The starting design was a 93-residue minibinder against isopentenyl-diphosphate Delta-isomerase from Actinomycetes. All structures and binding effects described here were computed, and no binder was made or tested.

Target sequence: MTRFSVVPSSYVYLRRGRAVLLQLRQNTGYMDGCWAAGAAGHVERGETAVDAAIREVREELGLSLAPASLTPVAVMQRTAGTDDPIEQRVDWFFVCDEWEGEPEILEPRKCAELAWFDLDALPDRLPAYEREALGALRAGAGATLLAHGF

Starting binder sequence: GIEEFLKEYLEKYEENRAKDGFVIEGKKPVEAYRKYLKKIAESKNEEEIKKNLEKMIKYFEKLKKKGGIKDSDFQIIMAEIEYLQKKIEEFLQ

The binder sat mainly on target loops. Its helix 1, the following loop and helix 4 surrounded target residues Q26–D32, with binder Y13, D20, F22 and V23 gathered around target Y30. Helix 4 also lay against target R125–P127, while helix 2 reached target T82 and D84.

## Candidate 1

The edits were E8→Q + K19→L + G21→M. Binder E8 had no stable contact, K19 made backbone hydrogen bonds to target H42 and R89, and G21 made one to target Y30. This candidate was predicted to bind far more weakly than the starting design, which remained the running best. It could not be placed reliably on the target. Losing a flexible glycine may have distorted the binder loop, but no edit was isolated.

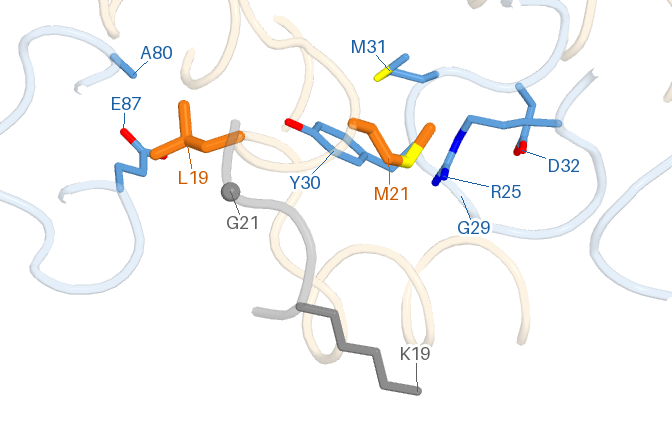
K19→L and G21→M overlaid on the earlier pose near target Y30, M31 and E87, with old side chains gray, new ones orange and target residues blue. Throughout, dashed lines are the polar contacts of just the one model drawn; the text goes by what most predictions agree on, which may be fewer bonds.

## Candidate 2

In K12→P + K19→L + Y83→R, the original lysines touched target T28 and H42, respectively, while binder Y83 lay against target Q26 and D32 and hydrogen-bonded to N27. The candidate greatly underperformed the running best in predicted binding. No dependable binding mode emerged. Proline may have disrupted helix 1, although the lost tyrosine contacts could also account for the result.

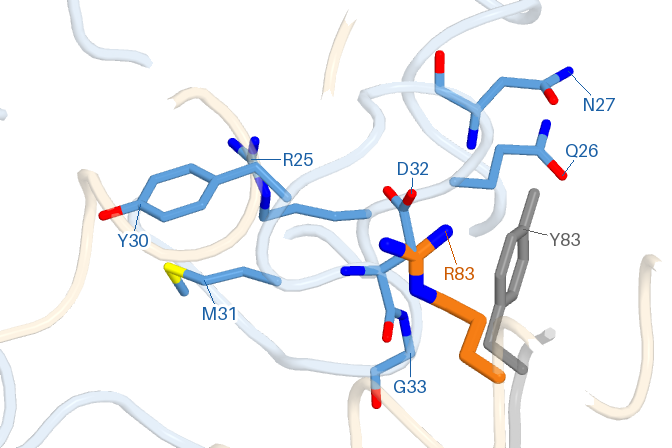
Y83→R overlaid on the earlier pose near target Q26, N27 and D32.

## Candidate 3

Y83→E alone replaced the binder ring that met target Q26, N27 and D32. Predicted affinity fell sharply. The binder's placement became uncertain, plausibly because glutamate gave up aromatic packing and brought a negative charge near target D32.

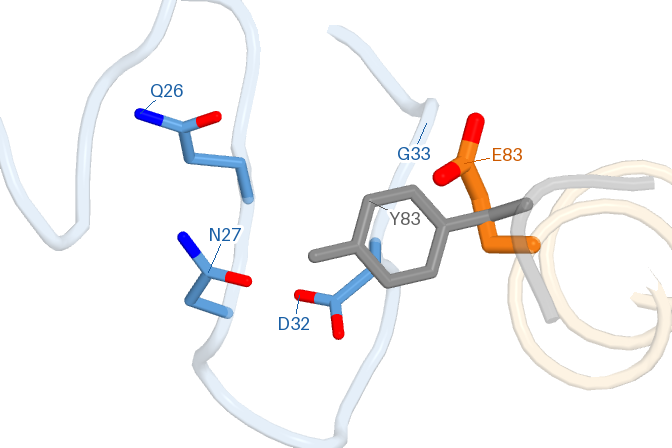
Y83→E with target Q26, N27, D32 and G33.

## Candidate 4

This candidate carried K27→H + I76→Y + E80→W. Binder K27 touched target T82, I76 nestled against target C34 and R125–P127, and E80 hydrogen-bonded to the backbone of target M31 and D32. Modelled binding was weaker than that of the running best.

Binder H27 still met target T82, Y76 hydrogen-bonded to the backbone of target L126 and A128, and W80 rested on target Y30 and M31. However, position 76 lost target C34 and R125, and binder F22 lost its packing against target Y30. The two large rings may have shifted the interface.

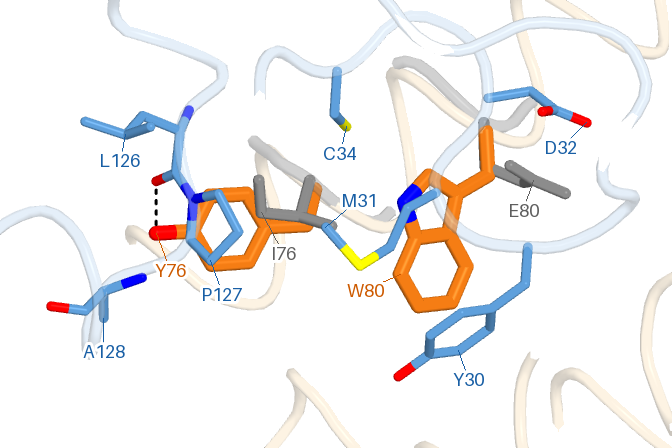
I76→Y and E80→W with target Y30, M31, L126 and P127.

## Candidate 5

A79→V enlarged a small helix 4 residue that rested on target R125. The candidate underperformed the running best in computed binding. Valine added contacts with target G33 and C34, but binder Y9 lost its packing against target D32, and binder R34 lost its salt bridge to target D84. The added bulk may have nudged the binder out of position.

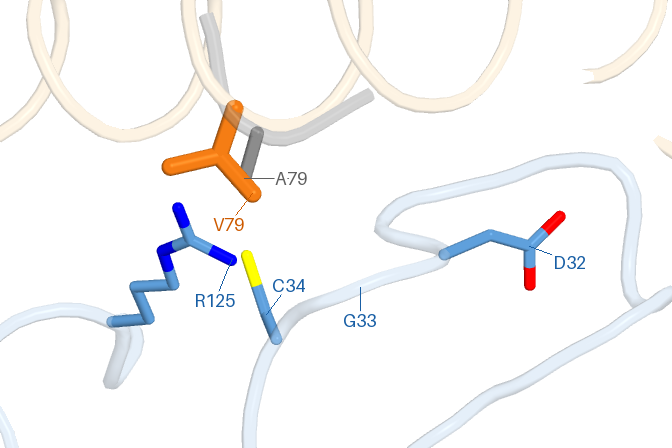
A79→V with target G33, C34 and R125.

## Candidate 6

Before R17→F + K19→N + Y83→N, binder R17 formed salt bridges with target D84 and E87, K19 touched target H42, and Y83 engaged the target loop around N27. Predicted affinity dropped steeply. No reliable complex was obtained. Losing Y83 was a plausible contributor, given candidate 3, but the effects could not be separated.

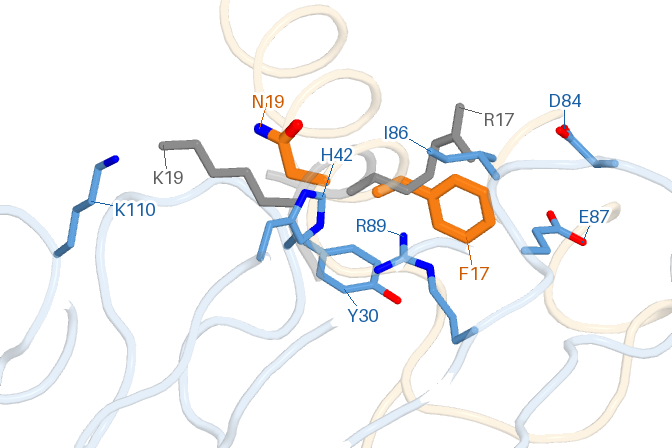
K19→N and R17→F with target H42, D84, E87 and R89.

## Candidate 7

I76→M + A79→L + E80→H altered the helix 4 face that met target M31, D32, C34 and R125–P127. This binder was expected to bind far more weakly than the running best. Its position was unresolved, so crowding of this closely fitted face was only a possible explanation.

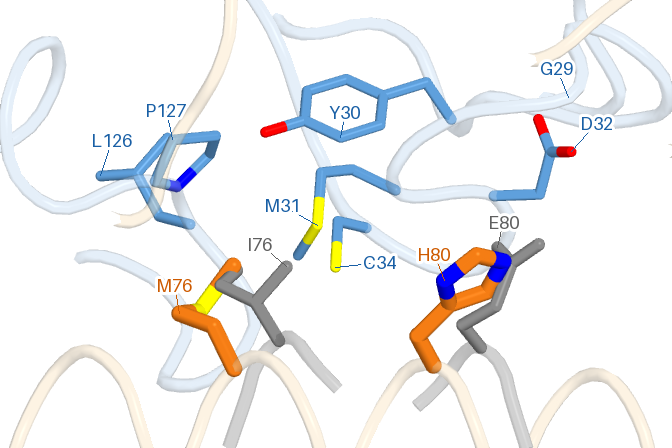
I76→M and E80→H with target M31, D32, C34 and P127.

## Candidate 8

I76→T placed a smaller, polar side chain where isoleucine covered target C34 and R125–P127. The candidate trailed the running best by a wide margin in predicted binding. Threonine retained target C34, L126 and P127 but lost R125, and contacts shifted elsewhere, with binder Y13 leaving target G29. The patch probably needed isoleucine's larger nonpolar surface.

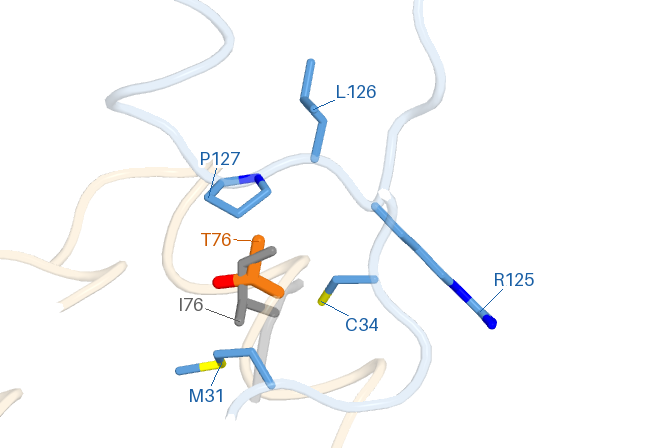
I76→T with target C34, R125, L126 and P127.

## Candidate 9

The edits were V30→I + E80→M. Binder V30 touched target T82, while E80 hydrogen-bonded to the target backbone but sat near the negatively charged target D32. Predicted affinity rose, and this candidate became the running best.

Binder M80 packed against target M31, whereas I30 only grazed target A80, T82 and E87. Trading charge repulsion for nonpolar contact may have outweighed the lost hydrogen bonds, although neither edit was tried alone. The salt bridge from binder R34 to target D84 also disappeared, suggesting that it was dispensable.

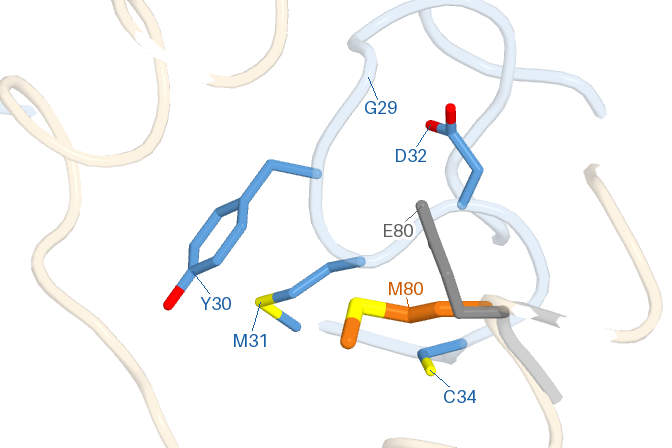
E80→M with target Y30, M31 and D32.

## Candidate 10

Y9→F + G21→E + F22→G was applied to the new running best. There, binder Y9 hydrogen-bonded to target D32, G21 bonded through its backbone to target Y30, and F22 lay against target Y30 and E87. Computed binding was far weaker.

Binder E21 reached target R78, I86 and E87, but F9 and G22 made only glancing contacts. Removing the tyrosine hydroxyl and the loop's aromatic ring could each have contributed.

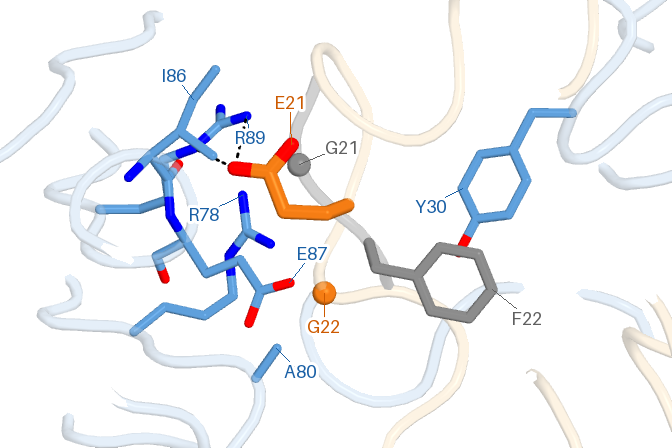
G21→E and F22→G with target Y30, R78, I86 and E87.

## Candidate 11

Before K12→I + I30→F + A79→Q, binder K12 contacted target N27 and T28, I30 brushed the region around target T82, and A79 met target R125. The candidate greatly underperformed the running best in modelled binding. No trustworthy placement was found. Excess bulk at position 79 would be consistent with candidates 5 and 7, but the cause remained open.

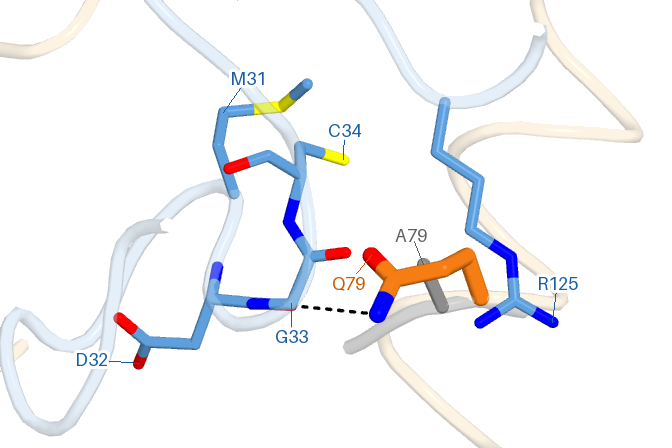
A79→Q with target G33, C34 and R125.

## Candidate 12

Y83→E recurred, now alongside binder I30 and M80, where the tyrosine touched target Q26, D32 and G33 and hydrogen-bonded to N27. Predicted affinity fell. Glutamate retained only the contact with target D32, a like charge. This again suggested that the site suited tyrosine's ring and hydroxyl.

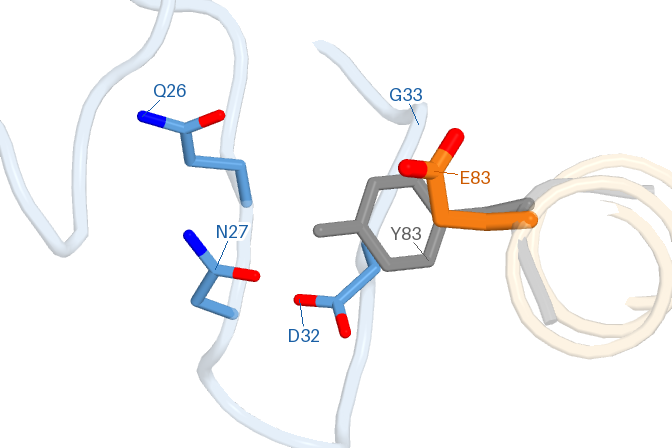
Y83→E beside target Q26, N27, D32 and G33.

## Candidate 13

D20→N neutralized a binder residue that formed a salt bridge with target R25, lay against Y30 and made a backbone hydrogen bond to R89. The candidate was predicted to bind more strongly than the running best and replaced it.

Asparagine gave up the salt bridge but kept the other two contacts, and binder N16 gained packing against target Y30. A neutral amide may have let helix 1 settle better around that ring. Because backbone hydrogen bonds were also lost nearby, the contacts did not fully explain the gain.

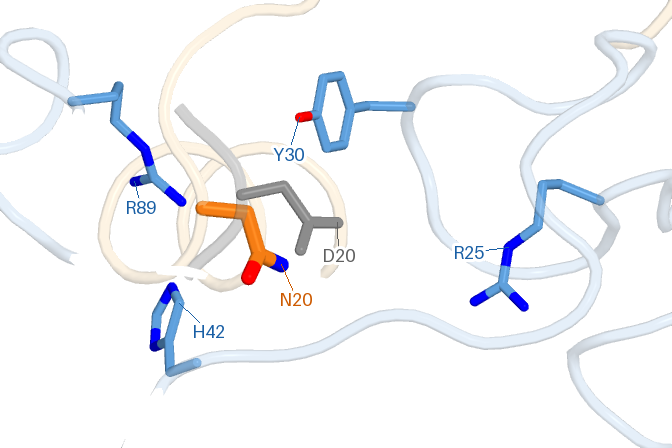
D20→N with target R25, Y30, H42 and R89.

## Candidate 14

The edits were E3→K + R17→V + S72→E. In the running best, binder E3 had no stable contact, R17 only brushed target I86, and S72 grazed target A128. The candidate outperformed that design in predicted binding, and all three edits were carried forward.

Binder V17 joined the packing around target Y30, E72 lay against target A128 and formed a salt bridge with R131, and K3 remained unengaged. The nonpolar contact and the charge pair both plausibly helped, but their shares were unknown.

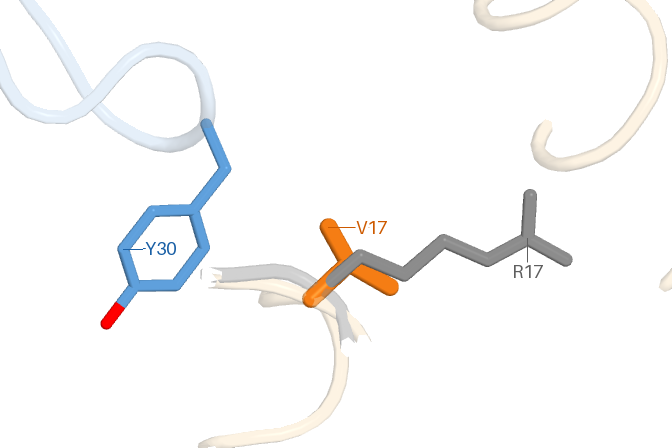
R17→V with target Y30.

## Candidate 15

In Y9→R + A18→W + K27→Y, the original Y9 rested on target G29 and hydrogen-bonded to D32, while binder A18 and K27 lightly touched target I86 and T82, respectively. Predicted affinity fell sharply. The complex was too uncertain to assign contacts. Loss of the tyrosine or crowding by tryptophan may have been responsible.

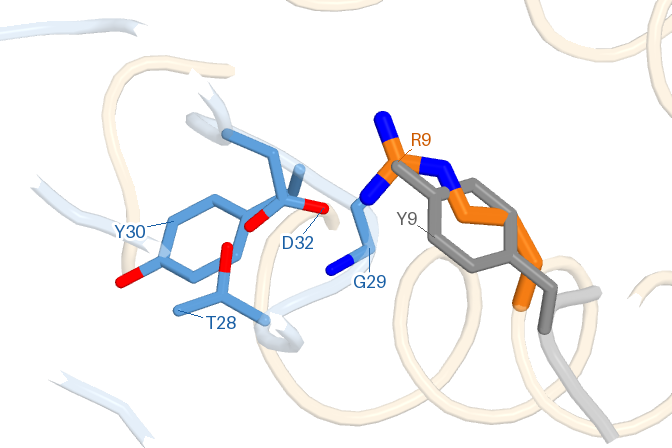
Y9→R overlaid on the earlier pose near target T28, G29, Y30 and D32.

## Final design

Candidate 14 was the best overall, carrying E3→K + R17→V + D20→N + V30→I + S72→E + E80→M. Its interface was modelled with confidence, and it was predicted to bind far more strongly than the starting design.

Final binder sequence: GIKEFLKEYLEKYEENVAKNGFVIEGKKPIEAYRKYLKKIAESKNEEEIKKNLEKMIKYFEKLKKKGGIKDEDFQIIMAMIEYLQKKIEEFLQ

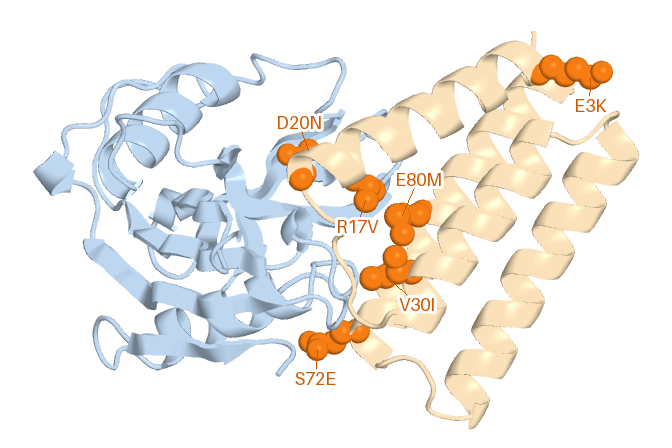
The final complex, with the target pale blue, the binder pale orange and side chains that differ from the start as orange spheres.

## What the target favored

The predictions favored a largely nonpolar enclosure of target Y30 and M31, built from binder Y13, V17, F22, V23 and M80, with neutral amides at N16 and N20. Binder Y9 and Y83 flanked it, combining ring packing with hydrogen bonds to target D32 and N27, respectively. On helix 4, the favored side chains were isoleucine at 76, a small alanine at 79, and glutamates at 72 and 82 facing target R131 and R125.

Single edits supported N20, I76, A79 and Y83 directly, whereas the other preferences rested on combined edits or modelled contacts alone. The predictions argued against an acid near target D32, a small polar residue at binder position 76 and added bulk at 79. Less directly, they disfavored proline in helix 1 and replacement of binder Y9, G21 or F22.